Engineer: The target is a DUF600 family protein from unclassified Agarivorans, and the binder is an 87-residue minibinder.
Target sequence: MDQNSVELLQKIFEIIDSDLSSKGFDYLRFEYSCLRWDGLGMKECSLTFHDDEGLHEDCSIEDHKIHFLFDDLHREMKDRGEDWKSCFIIFEQGKVKTRFGYEENPPPW
Starting binder sequence: FLVLRSIRKLLKELDGEEIEEFFRMFPEALEKTVENVLKQIRKGIRSEERVRSAFSHYFVKEMLKIRRKLREIVEAKRSGLGGKRSR

Co-folded model of the target and the binder:
């Protein structure tokens, strides 16, 4: 993965971390998903995380600019032949992993 | 949006009064979504791509709130239908 894409992912992580911290959560694990339907101009992003109180599903990030960072990330990677349709950012045990899916997502209707 | 597909499935488990609750919430969610997108446009978002991304962001945020409420209603119905509450 090139340096520009790494920097974008770091910025995305920082937004997620800042959002959860500002809400008072001391998370142990999170998973953030970004699904794209480029033919429809649609994205669907969501957050799931765990803390000492348990599992928190269907969460969202307040800062809409996270969507712009995913658009930039997609453009950077697509220019290199990586036209992903889904991206998953997983924080677990102090480590961040990123996974990309290239299969079309289920219809959004 | 996959969240809409999920909402559609939950609506099948609701009675008429509960479905009316959804029809009250959904127009308010759309209005809030549009209001937030217009606010971002006034703050300087100009490209079609960014406007669409802002819409996706705010719309999904509102739909997740509705889905949580619908899940709560469905869960309460399943517990109440069991008749197992002590009292």
């Amino acid at each position: 993965m090139d340096q520009n894409s790494v920097e974008l992912l770091q910025k995305i992580f920082e937004i997620i971390d800042s959002d959860l911290s500002s809400k008072g959560f001391d998370y142990l694990r999170f998973e953030y998903s970004c699904l794209r339907w480029d033919g429809l101009g649609m994205k669907e992003c969501s957050l799931t995380f765990h803390d000492d109180e348990g599992l928190h599903e269907d969460c969202s990030i307040e800062d809409h600019k996270i969507h712009f960072l995913f658009d930039d990330l997609h453009r950077e990677m697509k220019d290199r032949g990586e036209d992903w349709k889904s991206c998953f950012i997983i924080f677990e045990q102090g480590k961040v992993k990123t996974r990309f899916g290239y299969e079309e997502n289920p219809p959004p209707w | 949006f996959l969240v809409l597909r999920s909402i559609r499935k939950l609506l099948k488990e609701l009675d008429g009064e509960e479905i009316e609750e959804f029809f009250r919430m959904f127009p308010e969610a759309l209005e809030k979504t549009v209001e937030n997108v217009l606010k971002q446009i006034r703050k300087g978002i100009r490209s079609e791509e960014r406007v669409r991304s802002a819409f996706s962001h705010y719309f999904v945020k509102e739909m997740l709130k509705i889905r949580r409420k619908l899940r709560e209603i469905v869960e309460a119905k399943r517990s109440g239908l069991g008749g197992k509450r002590s009292r």
How does the starting design sit on the target?

Analyst: All of this comes from computed models: the structures are predicted, and so is every verdict on binding, with nothing measured. In the model, two parts of the binder do most of the work. The N-terminal stretch, Phe1 to Arg5, lies along the target's strand residues Trp37, Met42 and Glu44 and its C-terminal loop, Pro106 to Trp109. Helix 3 of the binder crosses the rest. Its Glu49, Arg50 and Ser53 face target residues Phe68, Asp71 and Arg75, its His57 and Tyr58 meet His64, and its Lys61, Leu64, Arg67 and Arg71 run past the acidic loop containing Asp58 and Glu62.

Engineer: Start with Ala54→Arg, in the middle of helix 3. What does the model say?

Analyst: This variant is less likely to bind, by the model, so the template stays as it is. Ala54 makes only marginal contact with the target's Phe68. Arg54 ends up against Leu28 and pairs with Asp52, in a different pose. A long charged side chain probably doesn't suit the spot beside Phe68, and the new salt bridge doesn't make up for the displacement.

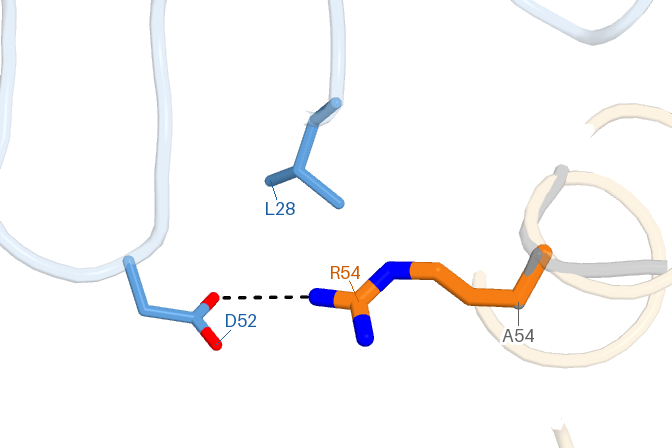
Ala54→Arg, with the old side chain in gray, the new one in orange and target residues Leu28 and Asp52 in blue; the old binder is laid onto the new pose. Only one of the repeated predictions is pictured each time, with dashes for its possible hydrogen bonds; only those that persist from model to model count as bonds in the text.

Engineer: Next is Phe1→Lys, at the very start of the chain.

Analyst: The predicted effect is strongly negative, and the template is kept. Phe1 rests on the target's Met42 and Glu44, and its backbone hydrogen-bonds with the backbone of Pro108. With Lys1 the model no longer settles on a reliable placement, so there are no new contacts to read. A likely factor is the swap of a greasy aromatic ring for a charged chain beside Met42.

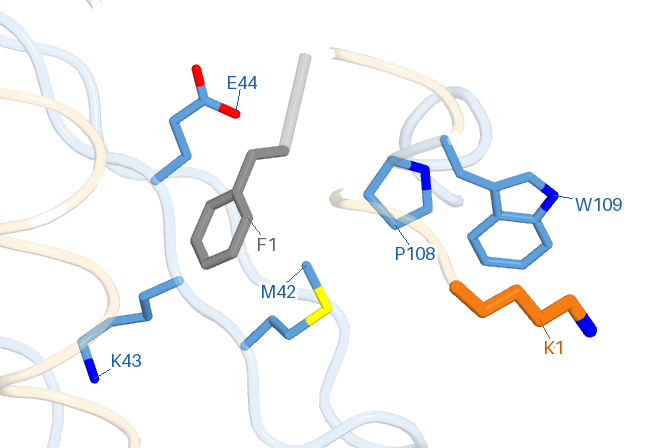
Phe1→Lys near target residues Met42, Lys43, Glu44, Pro108 and Trp109, with the variant laid onto the earlier design's pose.

Engineer: What about His57→Phe, on helix 3?

Analyst: It is a much better predicted binder, and it becomes the new template. His57 uses its side chain to hydrogen-bond to the backbone of the target's Ile61 and Glu62, and it touches His64 and His67. Phe57 gives up those hydrogen bonds but spreads over Ile61, Glu62, Asp63, His64, Ile66 and His67. The larger nonpolar ring plausibly gains more from that broad contact than the polar links were worth. Elsewhere, Leu4 now reaches Trp109 and Arg50 hydrogen-bonds to the backbone of Phe68.

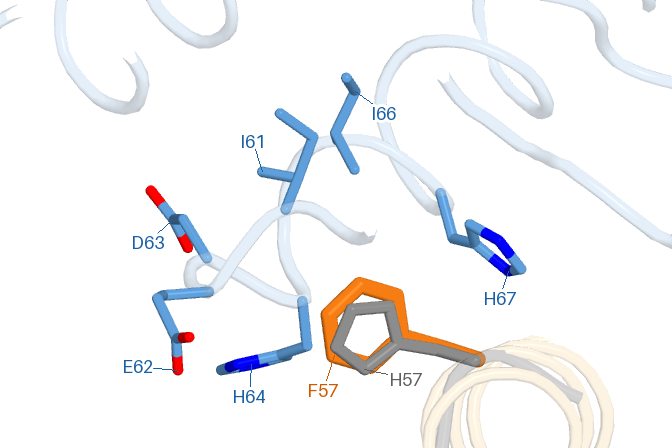
His57→Phe with target residues Ile61, Glu62, Asp63, His64, Ile66 and His67.

Engineer: At the same position, now from the new template: Phe57→Glu.

Analyst: The model rates this variant far less likely to bind, and Phe57 stays. No dependable pose comes out, so the broad contact made by Phe57 has no modelled replacement. Glutamate is smaller and negatively charged, and this part of the target already carries Glu62 and Asp63, so repulsion and lost nonpolar contact are both reasonable suspects.

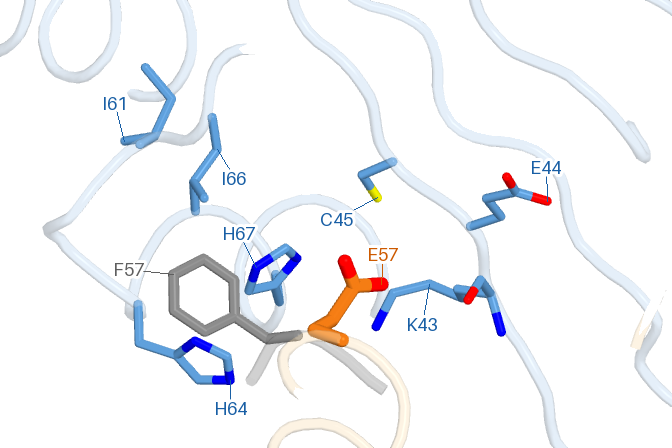
Phe57→Glu with target residues Lys43, Glu44, Cys45, Ile61, His64, Ile66 and His67.

Engineer: One turn further along helix 3, try Lys61→Met.

Analyst: That change is predicted to destabilize the complex badly, and the template is unchanged. Lys61 lies against the target's Ser60 and forms a salt bridge with Glu62. Met61 still touches Ser60 but cannot pair with Glu62, and losing that charge is the simplest explanation. The model also drops Leu4's contact with Trp109 and Arg50's hydrogen bond to the backbone of Phe68.

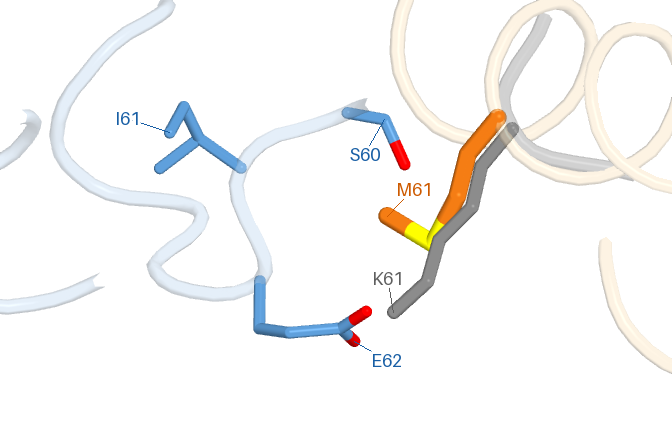
Lys61→Met with target residues Ser60, Ile61 and Glu62.

Engineer: And Lys61→Gln, which is polar but uncharged?

Analyst: A poorer predicted binder, though not by the wide margin seen with methionine; Lys61 remains. Gln61 keeps the contact with Ser60 and hydrogen-bonds to the backbone of the target's Ile61, but the salt bridge with Glu62 is gone. The new hydrogen bond seemingly doesn't cover that loss.

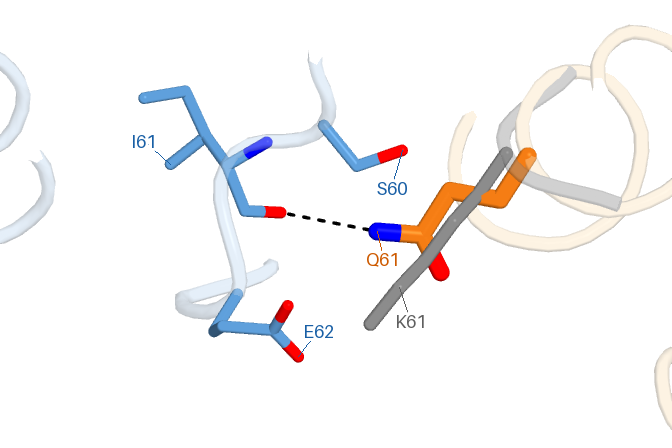
Lys61→Gln with target residues Ser60, Ile61 and Glu62.

Engineer: Then Arg50→Phe, near the start of helix 3.

Analyst: The predicted effect is heavily negative, so Arg50 is retained. In the template, Arg50 pairs with the target's Asp72, hydrogen-bonds to the backbone of Phe68 and lies against that residue's ring. The model finds no trustworthy pose for Phe50. An aromatic side chain could in principle meet Phe68, but it cannot answer the negative charge of Asp72, which may be what counts.

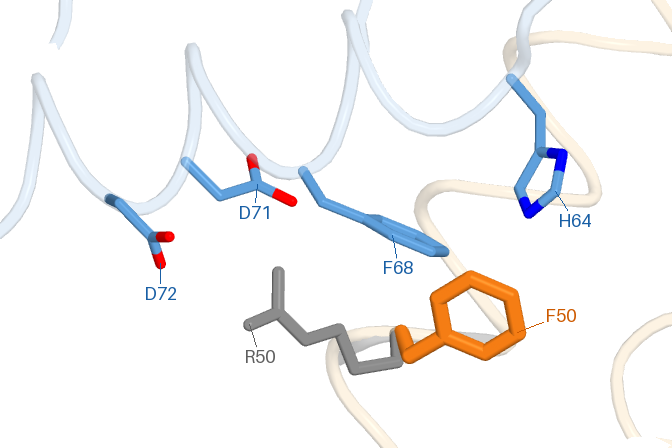
Arg50→Phe near target residues His64, Phe68, Asp71 and Asp72, with the variant laid onto the earlier design's pose.

Engineer: Leu64→Lys, further down helix 3, facing the acidic loop?

Analyst: By the model it is much less likely to bind, and the template stands. Yet the local contacts look richer. Leu64 only touches the target's Asp58, whereas Lys64 forms a salt bridge with it, hydrogen-bonds to Ser46 and to the backbone of Cys45, and lies near Glu44. The pose shifts, however, and the N-terminal stretch pays: Leu2 loses Trp37, and Leu2 and Val3 both lose their backbone hydrogen bonds to Glu44. That disruption may outweigh the local gains.

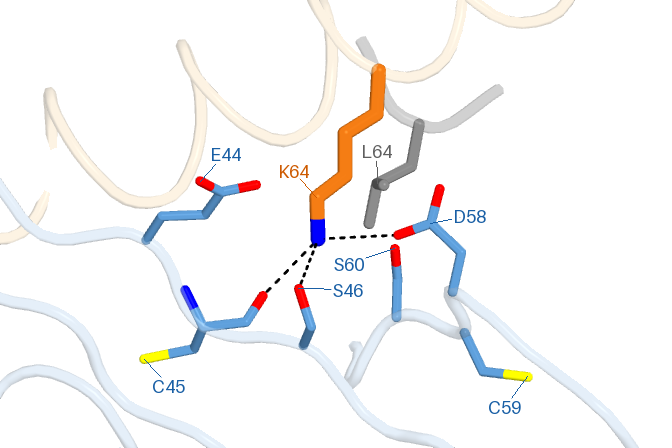
Leu64→Lys with target residues Glu44, Cys45, Ser46, Asp58, Cys59 and Ser60.

Engineer: Back to the N-terminal end, with Leu4→Tyr on helix 1.

Analyst: The model sees essentially no difference, and the template is not replaced. Leu4 touches the target's Trp109, while Tyr4 has no steady contact at all. That contact therefore seems to contribute little by itself.

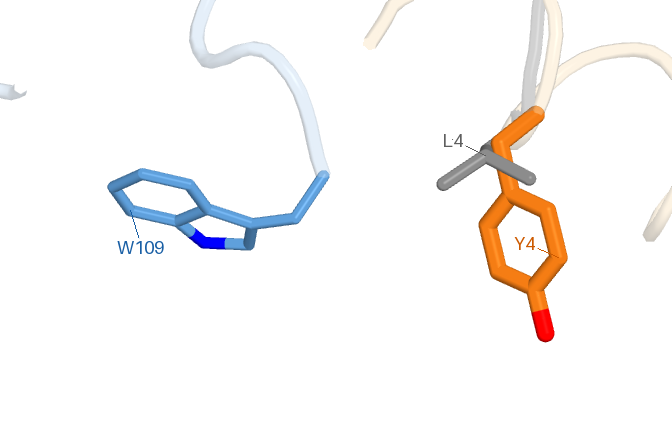
Leu4→Tyr with target residue Trp109.

Engineer: Position 54 again, this time Ala54→Leu.

Analyst: This one is predicted to stabilize the complex, a plain gain, and it becomes the new template. Ala54 touches only the target's Phe68; Leu54 reaches both Phe68 and His64. Tyr58 gives up its own contact and hydrogen bond with His64 in the process. A medium-sized nonpolar side chain appears to fill this spot well, where the long, charged arginine did not.

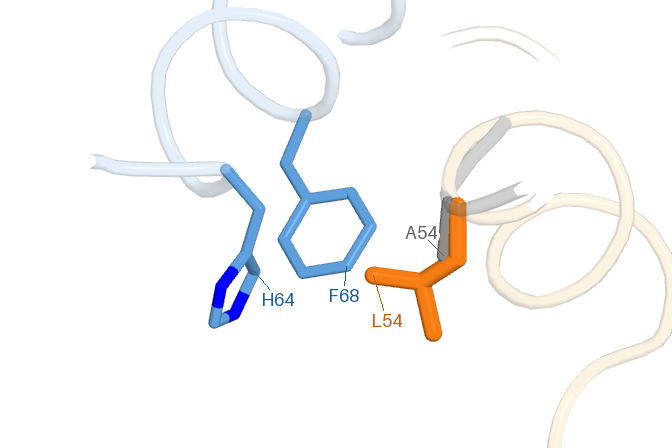
Ala54→Leu with target residues His64 and Phe68.

Engineer: Now Phe23→Glu, on helix 2.

Analyst: Binding is predicted to be about the same, so the template is kept. Neither Phe23 nor Glu23 has a steady contact with the target, which fits a neutral result. Phe1 picks up Met42 and Glu44 in this model, without any visible benefit.

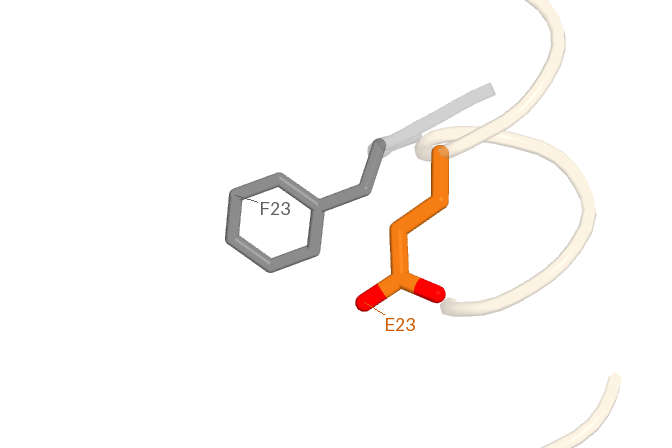
Phe23→Glu, with no target residue close enough to be drawn.

Engineer: Val3→Leu, then, at the start of helix 1. It adds just one carbon.

Analyst: Small as it is, the change makes a far poorer predicted binder, and Val3 stays. Val3 lies against the target's Glu44 and holds it with a backbone hydrogen bond. Leu3 turns up against Met42 and Trp109 instead, and the pose shifts. Leu2 loses Trp37 and Pro106, and Arg5 loses Trp109. The extra bulk may be enough to push this closely fitted segment out of place.

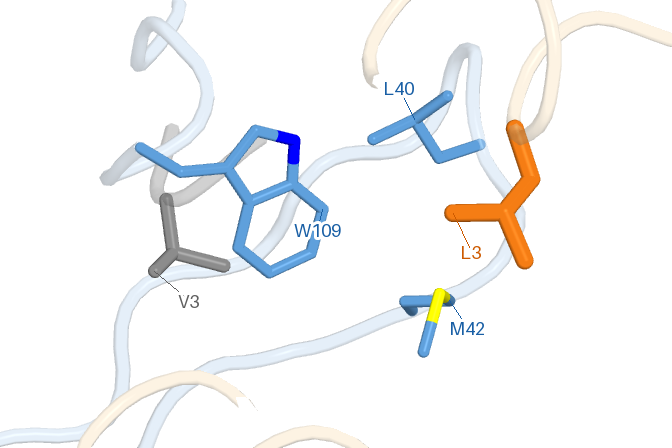
Val3→Leu with target residues Leu40, Met42 and Trp109, the old binder laid onto the new pose.

Engineer: Arg67→Lys keeps the positive charge on helix 3. How does that fare?

Analyst: The predicted effect is strongly negative, and the template holds. Arg67 forms a salt bridge with the target's Asp58; Lys67 instead hydrogen-bonds to the backbone of Pro108. Val3 also loses its contact and backbone hydrogen bond with Glu44, and Leu2 loses Pro106. Equal charge evidently isn't equivalent here, perhaps because lysine is shorter and has fewer groups to bond with.

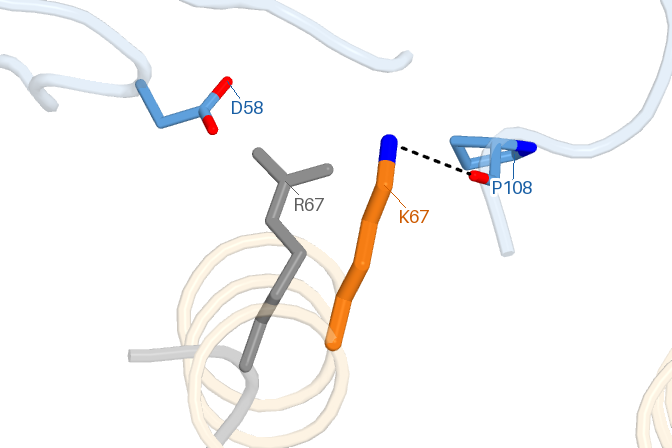
Arg67→Lys with target residues Asp58 and Pro108.

Engineer: Position 61 once more, with Lys61→Asn.

Analyst: It comes out level with the template, which is retained. Asn61 loses the salt bridge with Glu62, keeps Ser60 and hydrogen-bonds to the backbone of Ile61. Those are the same contacts Gln61 makes, yet glutamine came out worse. The contacts don't explain the difference, and the two were judged against different templates.

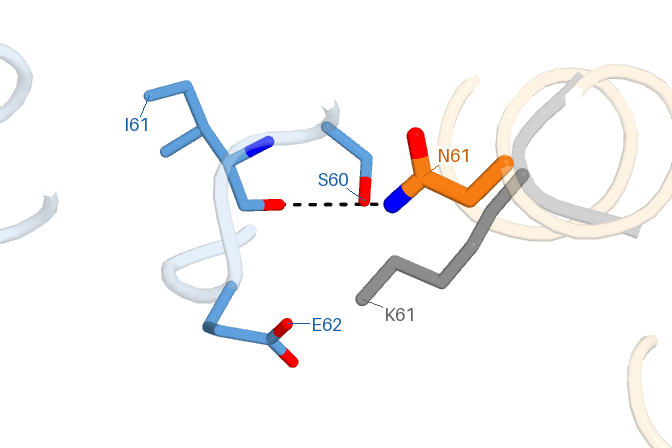
Lys61→Asn with target residues Ser60, Ile61 and Glu62.

Engineer: Gln40→His, on helix 2?

Analyst: No real change is predicted, and Gln40 remains. Both side chains rest against the target's His64. Ile45 loses its contact with Phe68, apparently at little cost.

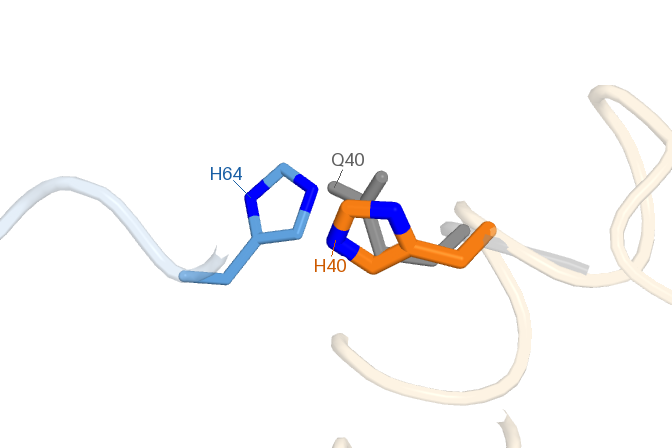
Gln40→His with target residue His64.

Engineer: Another charge-preserving change: Arg8→Lys, on helix 1.

Analyst: The model calls it even, and the template carries on. Either residue makes only a glancing contact with the target's Trp109, so there is little to gain or lose. Phe1 regains Met42, Glu44 and its backbone link to Pro108, again without a better verdict.

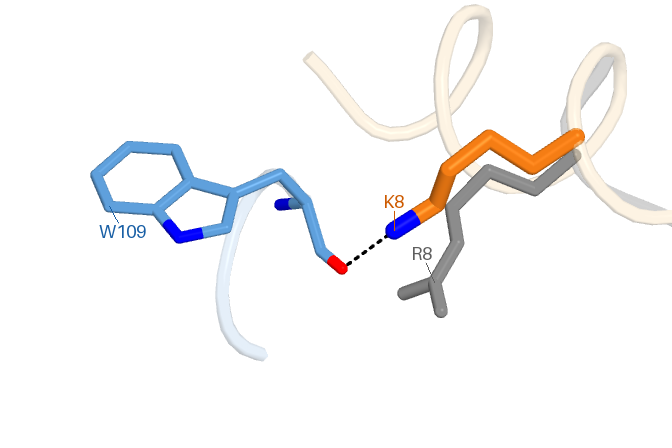
Arg8→Lys with target residue Trp109.

Engineer: And Lys61→Leu?

Analyst: This variant is less likely to bind, by the model, so Lys61 is kept. Leu61 still touches Ser60 but, like methionine, offers nothing polar to Glu62 or the loop's backbone. Phe1 gains contacts while Leu2 loses Pro106.

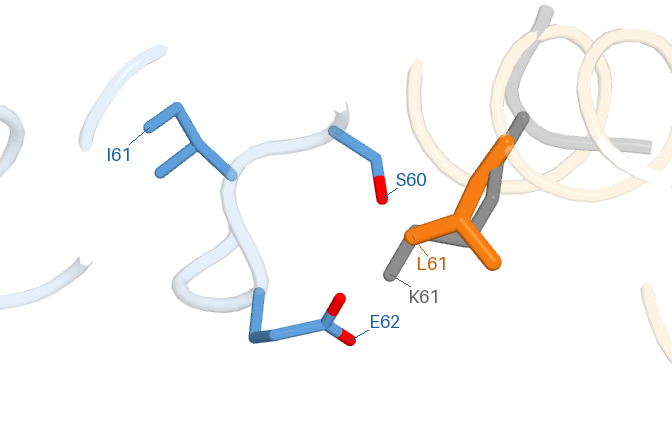
Lys61→Leu with target residues Ser60, Ile61 and Glu62.

Engineer: Ser53→Tyr, in the middle of helix 3.

Analyst: It is predicted to weaken the complex, and the template stays. Ser53 is small and well connected: its side chain hydrogen-bonds to the target's Lys43 and Asp71, its backbone to His67, and it touches Phe68. Tyr53 trades all that for a hydrogen bond to Asp38 and contact with Gly41, Met42 and Lys43. Its bulk probably prevents the close approach serine allows.

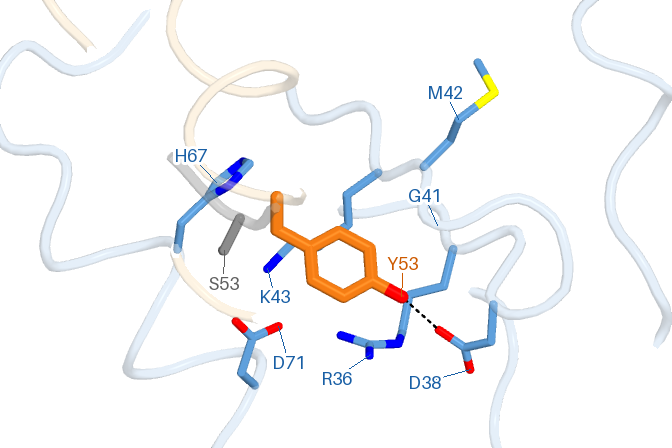
Ser53→Tyr with target residues Arg36, Asp38, Gly41, Met42, Lys43, His67 and Asp71.

Engineer: And Phe1→Leu?

Analyst: The prediction barely moves, and Phe1 is retained. Phe1 touches the target's Leu35 in this template, while Leu1 touches Ser46. Unlike lysine, leucine keeps the position nonpolar, which may be why it is tolerated.

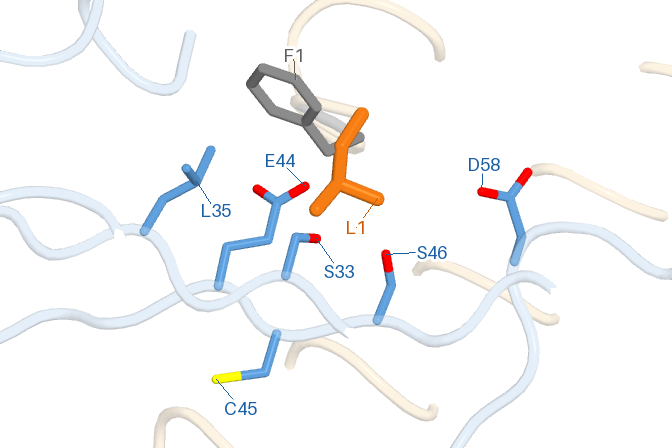
Phe1→Leu with target residues Ser33, Leu35, Glu44, Cys45, Ser46 and Asp58.

Engineer: Where does that leave the best design?

Analyst: It is the starting design with His57→Phe/Ala54→Leu, and it is a far better predicted binder than the start.
Best design sequence: FLVLRSIRKLLKELDGEEIEEFFRMFPEALEKTVENVLKQIRKGIRSEERVRSLFSFYFVKEMLKIRRKLREIVEAKRSGLGGKRSR

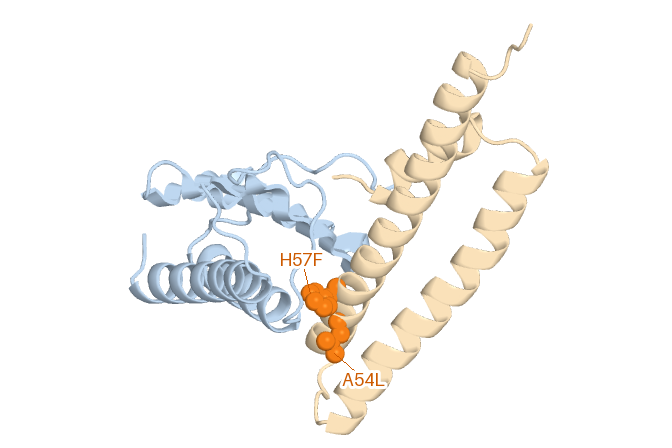
The whole final complex, with the target in pale blue, the binder in pale orange and the side chains that differ from the start as orange spheres.

Engineer: So what does this target want from a binder?

Analyst: The predictions favor a nonpolar centre on helix 3 with charged and polar contacts around it. Position 57 wants a large aromatic side chain over Ile61 to His67; histidine is weaker there and glutamate very poor. Position 54 wants a mid-sized nonpolar one against His64 and Phe68, not arginine.

Around that centre, Arg50 suits Asp72 and the backbone of Phe68, and Arg67 suits Asp58 better than lysine does. Position 53 favors small, hydrogen-bonding serine over tyrosine. At 61, lysine is the safe choice opposite Glu62: leucine, methionine and glutamine all score worse in prediction, though asparagine matches it for reasons that remain unclear. Leu64 is best left nonpolar, even with acid nearby.

At the N-terminal end, keep position 1 nonpolar and Val3 unchanged, since its backbone holds Glu44. Positions 4, 8, 23 and 40 tolerated the single change tried at each, so they look like freer places to vary. The thing to avoid is a change that improves one local contact while shifting the whole pose.